A nanobody against a Rieske domain-containing protein

A glutamate on a short stretch of helix was the landmark of this site on a Rieske domain-containing protein, with a tryptophan-bearing strand just beyond it. The binder was a nanobody of 124 residues. Every structure and outcome described here came from computational prediction, and none was measured in an assay.

Target sequence: MTRLIDTAAVPDGEGRAVALDGIEPIAVFNVGGTFFVTQDTCSHAKASLTEGWLEGHEVCCPVHDGRFDLCSGKALCFPATDPIQTFTAQVQDGAVWADISTARPGRPAKD

Starting nanobody: EVQLVESGGGLVQPGGSLRLSCAASGFTFSYYKMSWVRQAPGKGLEWIGRITARGYTKYNPSLESLVTISRDNSKNTLYLQMNSLRAEDTATYYCARVKGLGGPPDSVGGMDVWGQGTTVTVSS

Structure prediction before any mutation:
Amino acid sequence: MTRLIDTAAVPDGEGRAVALDGIEPIAVFNVGGTFFVTQDTCSHAKASLTEGWLEGHEVCCPVHDGRFDLCSGKALCFPATDPIQTFTAQVQDGAVWADISTARPGRPAKD
Amino acid sequence: EVQLVESGGGLVQPGGSLRLSCAASGFTFSYYKMSWVRQAPGKGLEWIGRITARGYTKYNPSLESLVTISRDNSKNTLYLQMNSLRAEDTATYYCARVKGLGGPPDSVGGMDVWGQGTTVTVSS
Repeated sequence: MTRLIDTAAVPDGEGRAVALDGIEPIAVFNVGGTFFVTQDTCSHAKASLTEGWLEGHEVCCPVHDGRFDLCSGKALCFPATDPIQTFTAQVQDGAVWADISTARPGRPAKD
Repeated sequence: EVQLVESGGGLVQPGGSLRLSCAASGFTFSYYKMSWVRQAPGKGLEWIGRITARGYTKYNPSLESLVTISRDNSKNTLYLQMNSLRAEDTATYYCARVKGLGGPPDSVGGMDVWGQGTTVTVSS
């Protein structure tokens, strides 16, 4: 289990990207007091999902309007067909935790 | 205190161009999506567009060919470039901060901080 971010940093309706050494960025969303943890990179395009918007429990990519279910990671409408990774969130000690051992390897944060 | 201050309004001739600025203070500007909204005299609010923290834009389709939204996060400033102005573009122009990620970008709902507005007059 990895401590991702304080719950106070992600108020209701917010999403924050968390940069971690050696993996691609992780997104943390707060929807109605429930936290969801996903990859931050849209599976359809190189865009940050925390740059998109929320419609209920769905996150919408800012570039191609692809929609993903935050619970399952499933792509919900064409042209997006590949799911995004999700990780089970646990709230403990005022923070969001998740097992991110399956997260994709990241590049060094320099371009 | 959280504050948005628009500037750059004024009188412009039809067919002209104008760039509005919105200076942000009291919050971490680079974390927030921002919007421009306008209100013509005697009319309701009309959404112009939204820009994300990293610069992705969405526009009201009826205005898309006339406007460009940009931001400079190092200067805490939001911009609205308007071209080919017409008399119907006469309005008070507001910048606004989007609350959280926001909902769908095509509405005037979901803003939690508004500026006082700057007035643009296009005289025919």

Residues are numbered sequentially along each chain, not by an antibody scheme, and all edits were made to the binder. At the start, the target's glutamate, E51, was surrounded by binder K33 from CDR1 and T52, R54 and Y56 from CDR2. The target's tryptophan, W53, lay against binder K58 from CDR2 and P104 and P105 from CDR3. Also in CDR3, L101 and G102 made backbone-to-backbone hydrogen bonds with target G13 and L54, respectively.

The sequence containing T52->S and L101->M was predicted to bind more tightly than the start, and became the working design. Serine kept threonine's hydrogen bond and packing with target E51. Methionine kept leucine's contacts with target G13, E14, G15, F29, T50 and L54, reached G52 and W53 as well, and bonded to E14 through its backbone. Binder Y56 also gained contact with target A47. The longer, flexible methionine may have fitted this surface better, though neither edit was tested alone.

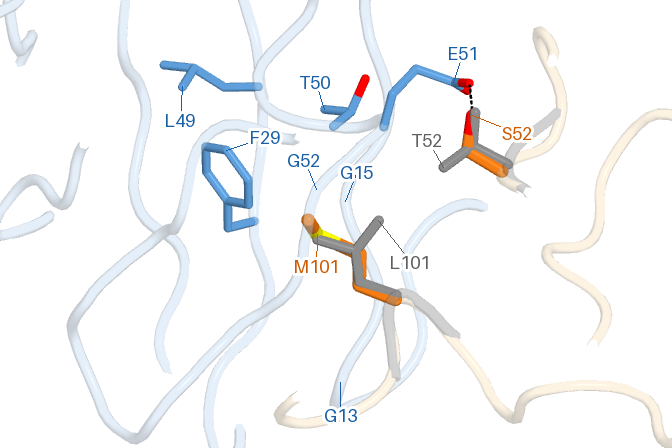
L101->M and T52->S near target G13, F29, T50 and E51, with old side chains in gray, new ones in orange and target residues in blue. The close-ups each come from a single predicted structure, whose polar contacts are dashed; the text follows the consensus of the predictions, so the two can differ.

When R54->G and G102->L were applied, predicted binding fell far below that of the working design. Binder R54 had rested against target E51 and bonded to it through the backbone, while G102 had paired with target L54. The variant could not be placed reliably, so the cost of losing arginine could not be separated from that of adding leucine.

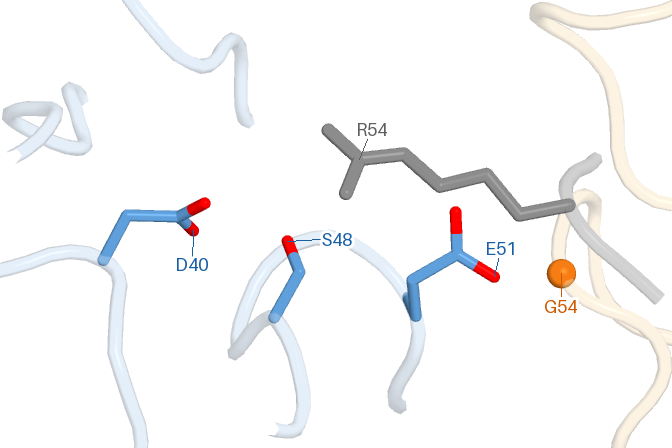
R54->G beside target D40, S48 and E51.

With A53->P and G102->L, the complex was expected to be much less stable. In the working design, the backbone of binder A53 in CDR2 hydrogen-bonded to target E51. Proline has no amide hydrogen to donate, and leucine altered the residue paired with target L54. No dependable pose emerged to show whether either change was responsible.

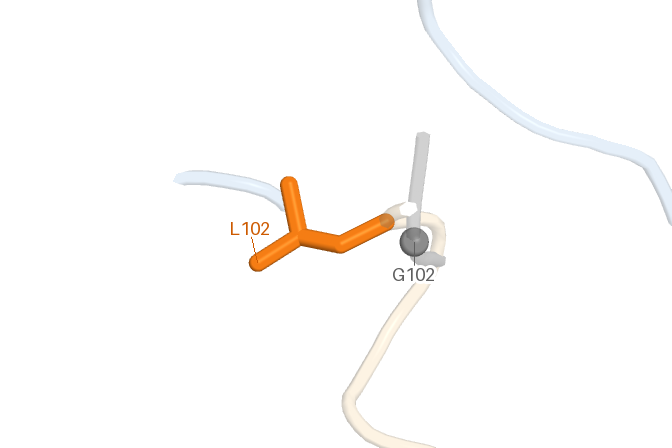
G102->L, with no target residue close enough to be drawn.

The variant with K33->R, S52->T and P105->S looked like a far worse binder in the prediction, with no clear placement. Binder K33 had bonded to the backbone of target T50 and G52, S52 had bonded to E51, and P105 had lain against W53. Threonine had already been accommodated in the starting design, so the bulkier arginine or the lost proline ring seemed likelier causes.

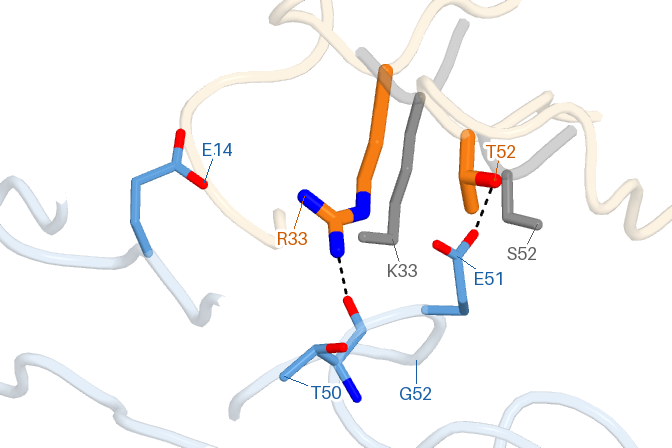
K33->R and S52->T near target E14, T50, E51 and G52.

G102->L with G109->P yielded a binder predicted to grip much less firmly than the working design. Binder G102 had supplied the backbone bond to target L54, whereas G109 had no lasting contact. Replacing two flexible glycines may have restricted CDR3 unfavorably in this sequence, but the pose was too uncertain to tell.

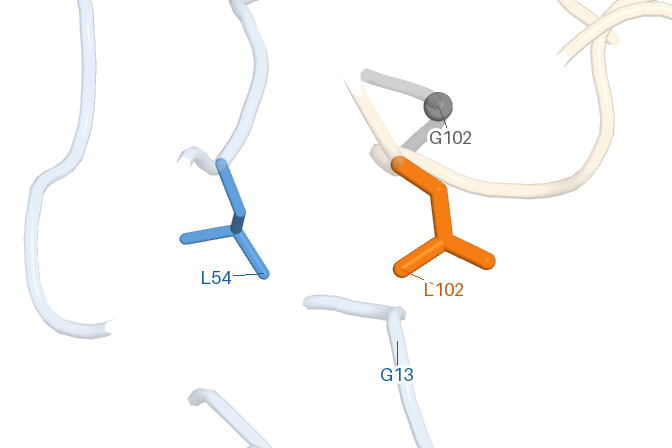
G102->L beside target G13 and L54.

The predicted affinity of the variant with P104->T and P105->N decreased. Both binder prolines had rested on target W53, and P104 also on E55. Proline rings pack well against aromatic faces and stiffen a loop, and the polar replacements may have given up both advantages, although their own contacts were unresolved.

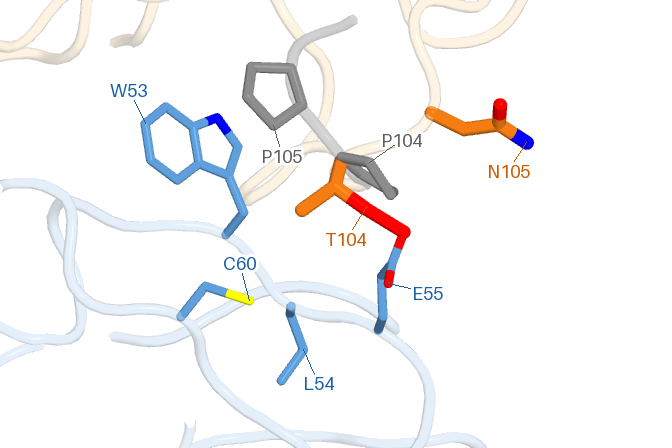
P104->T and P105->N near target W53, L54 and E55.

The sequence containing R54->K, G100->Q and G103->A was modelled as binding far more loosely, without a trustworthy pose. Lysine kept the positive charge beside target E51 but lacked arginine's broad guanidinium group. Binder G100 had only grazed target G13 and E14, and G103 had grazed W53 and L54, so any value in those glycines probably lay in their small size or backbone freedom.

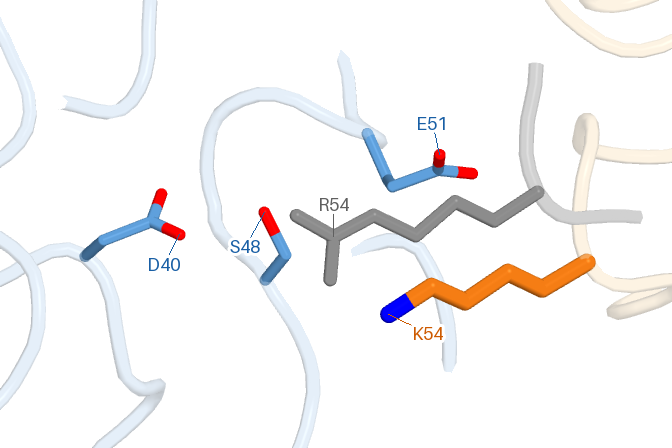
R54->K beside target D40, S48 and E51.

Once R54->M and P105->K were applied, computed binding went down sharply. Methionine removed a positive charge next to target E51, and lysine replaced a compact ring on target W53 with a flexible, charged chain. Either could have mattered, and the variant found no convincing position on the target.

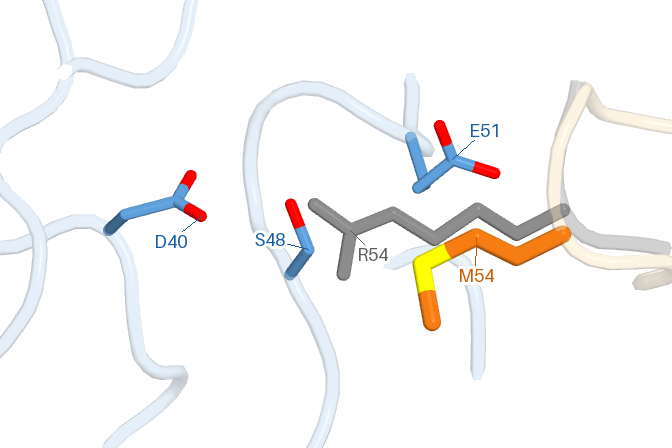
R54->M near target D40, S48 and E51.

With K33->H, A53->P and G109->P, the complex was predicted to be about as stable as before. Histidine kept lysine's packing on target E51 but lost its hydrogen bonds to the T50 and G52 backbone. Binder P53 touched target E51 in place of alanine's backbone bond, and position 109 still made no steady contact. Those hydrogen bonds thus appeared dispensable in this combination, but the edits were not carried forward.

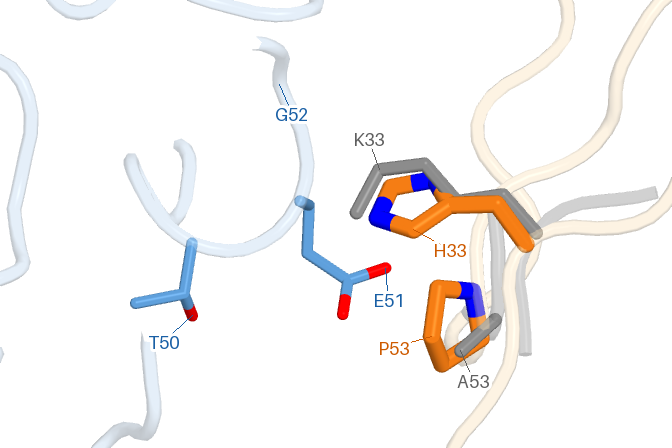
K33->H and A53->P beside target T50, E51 and G52.

S52->T with Y56->G gave a binder expected to hold the target much less firmly, and its placement was uncertain. Binder S52 had bonded to target E51, while Y56 had spanned A47, E51, P62 and V63. Since threonine had made the same bond at the start, removal of the broad aromatic ring was the more plausible cause.

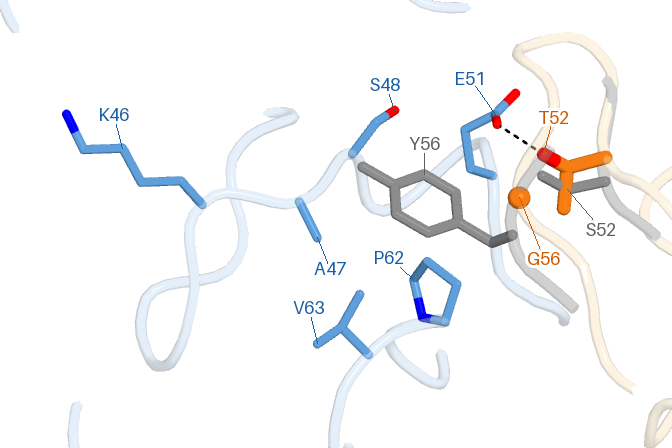
Y56->G and S52->T near target A47, E51, P62 and V63.

The variant with K33->Q and K58->L looked, by computation, like a much poorer binder. Binder K33 had contacted target T50, E51 and G52, and in the working design K58 both lay against target W53 and formed a salt bridge with D65. No reliable pose was found, but removing two positive charges probably suited this acidic surface badly.

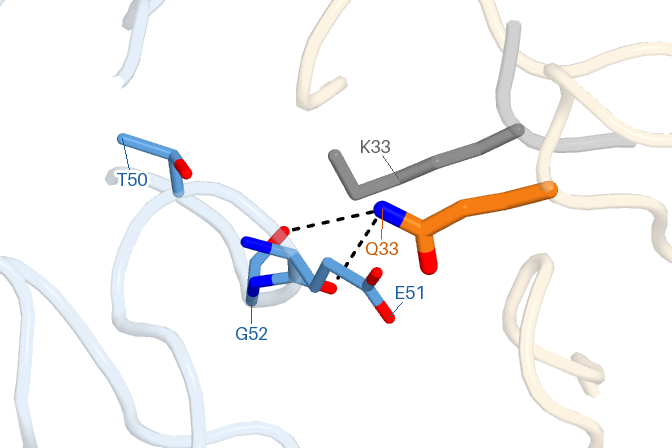
K33->Q beside target T50, E51 and G52.

Modelled affinity decreased with K58->R, P104->N and P105->M. All three original residues had touched target W53. Arginine preserved the charge that had paired with target D65, but the tryptophan's neighbors changed shape and CDR3 lost two rigid residues. That may explain the decline, though the new contacts could not be established.

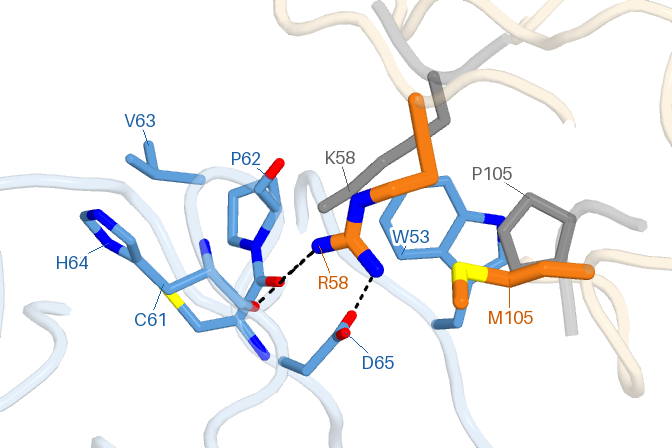
K58->R and P105->M near target W53, P62, V63 and D65.

The sequence containing K33->H, A53->P and G102->L was predicted to bind more tightly, and became the working design. Binder H33 and P53 again lay against target E51 without their predecessors' hydrogen bonds. L102 only brushed target G13, W53 and L54, and glycine's backbone pairing with L54 passed to binder M101 and G103 on either side. Binder R54 also gained a hydrogen bond to target S48.

This design differed from the much poorer pairing of A53->P and G102->L only by K33->H, so histidine made the difference in that setting. Yet histidine and P53 had brought no gain alongside G109->P. The benefit seemed to depend on the combination, perhaps through the rearranged CDR3 backbone, and histidine's own contacts did not explain it.

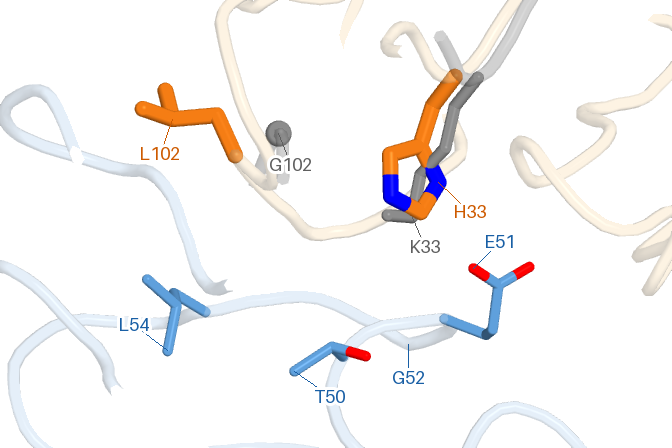
K33->H and G102->L near target T50, E51, G52 and L54.

When G100->T and M101->W were applied to this new working design, predicted binding dropped steeply and no pose was well supported. Binder M101 had fitted among target E14, F29, T50, G52, W53 and L54 while its backbone paired with G13 and L54. A rigid indole may have been too large there, or threonine may have crowded the spot where glycine had skimmed target G13 and E14.

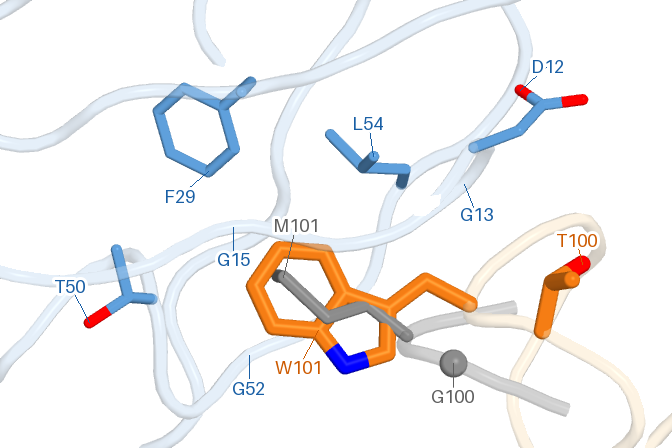
M101->W and G100->T among target G13, G15, F29, T50 and L54.

With Y31->D and G110->N, the complex was expected to be more stable, and both edits joined the working design. Binder position 31, in CDR1, made only glancing contact with target R16 before and after, and position 110, in CDR3, made no lasting contact. Elsewhere, binder L102 settled against target G13. Aspartate may have been attracted to the target's arginine, but the contacts at the edited positions did not account for the gain.

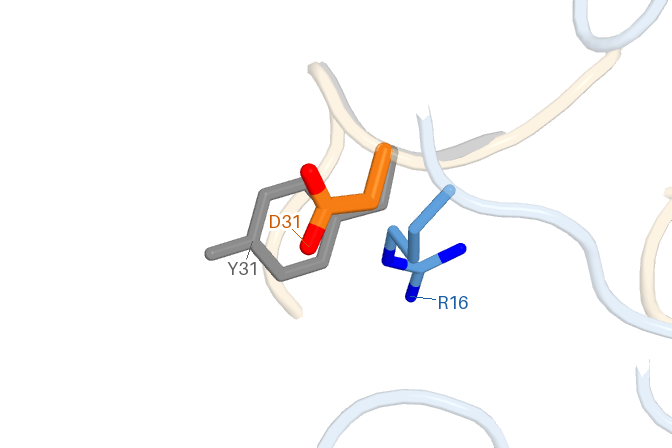
Y31->D beside target R16.

The variant with H33->R and R54->N looked like a worse binder in the prediction. Binder R33 traded histidine's packing on target E51 for hydrogen bonds to the T50 and G52 backbone, and M101 regained contact with target G15. Binder N54 still touched and hydrogen-bonded to target E51, but lost the salt bridge to it and the bond to S48 that arginine had made. The charge and reach at position 54 may have been worth more than the added bonds, though losing histidine could also have contributed.

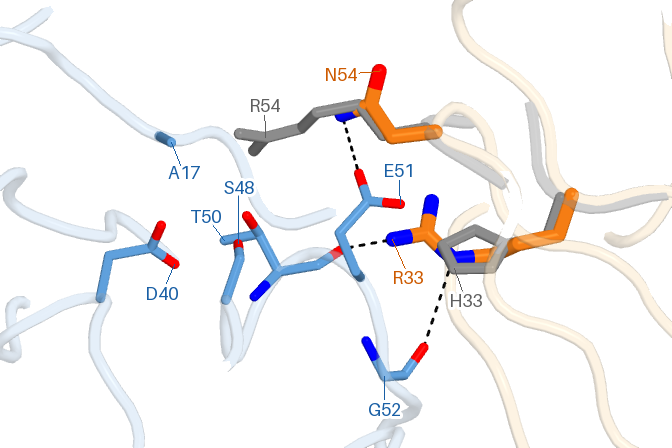
R54->N and H33->R near target S48, T50, E51 and G52.

R54->K with G103->L yielded a binder predicted to grip far less firmly, with no dependable placement. Lysine could in principle pair with target E51, but was less equipped than arginine to engage S48 at the same time. Binder G103 now carried a backbone bond to target L54, which a bulky side chain might have disturbed.

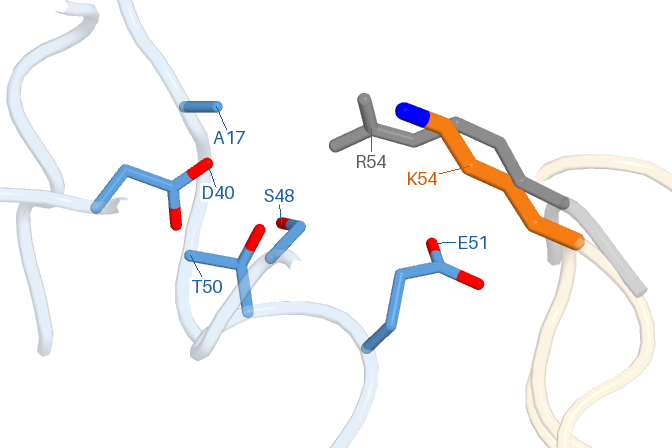
R54->K near target D40, S48, T50 and E51.

Computed affinity decreased greatly with S52->D, Y56->I and G103->R. Aspartate put a negative charge where serine had bonded to acidic target E51. Isoleucine removed the ring covering target A47, E51, P62 and V63, and arginine replaced the glycine paired with target L54. Each was a plausible liability, but the uncertain pose singled out none.

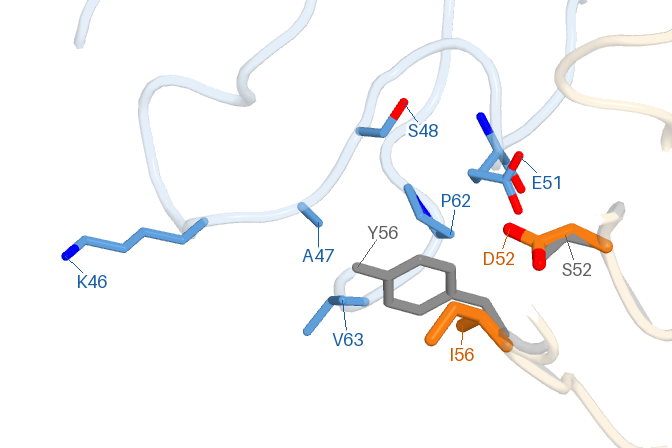
Y56->I and S52->D, laid onto the earlier design's pose, near target A47, E51, P62 and V63.

The sequence containing S52->Y, P53->N and P105->Y was predicted to bind much more loosely and could not be positioned with confidence. Binder S52 and P53 had sat against target E51, and P105 against W53. Tyrosine probably needed more room than the small serine had occupied, and losing both prolines may have loosened their loops.

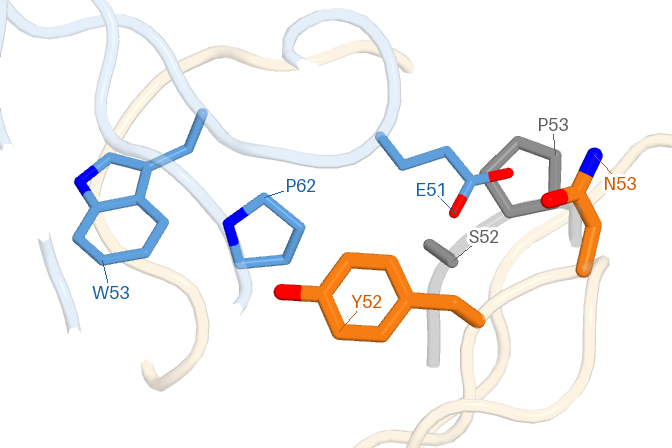
S52->Y and P53->N near target E51, W53 and P62.

The best design overall carried Y31->D, K33->H, T52->S, A53->P, L101->M, G102->L and G110->N. It was predicted to bind far better than the start, although its modelled interface was only moderately certain.

Final nanobody: EVQLVESGGGLVQPGGSLRLSCAASGFTFSDYHMSWVRQAPGKGLEWIGRISPRGYTKYNPSLESLVTISRDNSKNTLYLQMNSLRAEDTATYYCARVKGMLGPPDSVGNMDVWGQGTTVTVSS

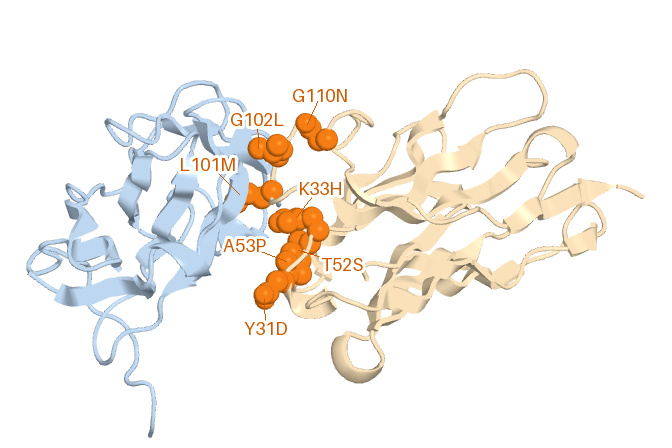
The whole final complex, with the target in pale blue, the binder in pale orange and side chains that differ from the start as orange spheres.

The predictions favored a binder that enclosed target E51. That meant a small hydroxyl side chain at binder position 52, an arginine at 54 that paired with the glutamate and reached target S48, and an aromatic ring at 56 extending over target A47, P62 and V63. Binder H33 and P53 completed the enclosure, and the unedited R50 bonded to the backbone of target G52. Along the adjoining strand, the favored designs kept binder K58 against target W53 and D65, P105 on W53 and P104 on E55. They also had a flexible, hydrophobic methionine at binder position 101 and glycines at 100 and 103, with the backbones of 101 and 103 paired to target L54 and that of 101 also to G13.

The predictions disfavored designs that put acid or bulk at binder position 52, replaced R54, Y56 or K58, enlarged positions 100 or 103, put tryptophan at 101, or gave up the prolines at 104 and 105. Because the edits came in groups, these cautions remain inferences about each position. Binder H33, P53 and L102 were favored as a set, and every design carrying L102 without the other two together was predicted to bind far worse.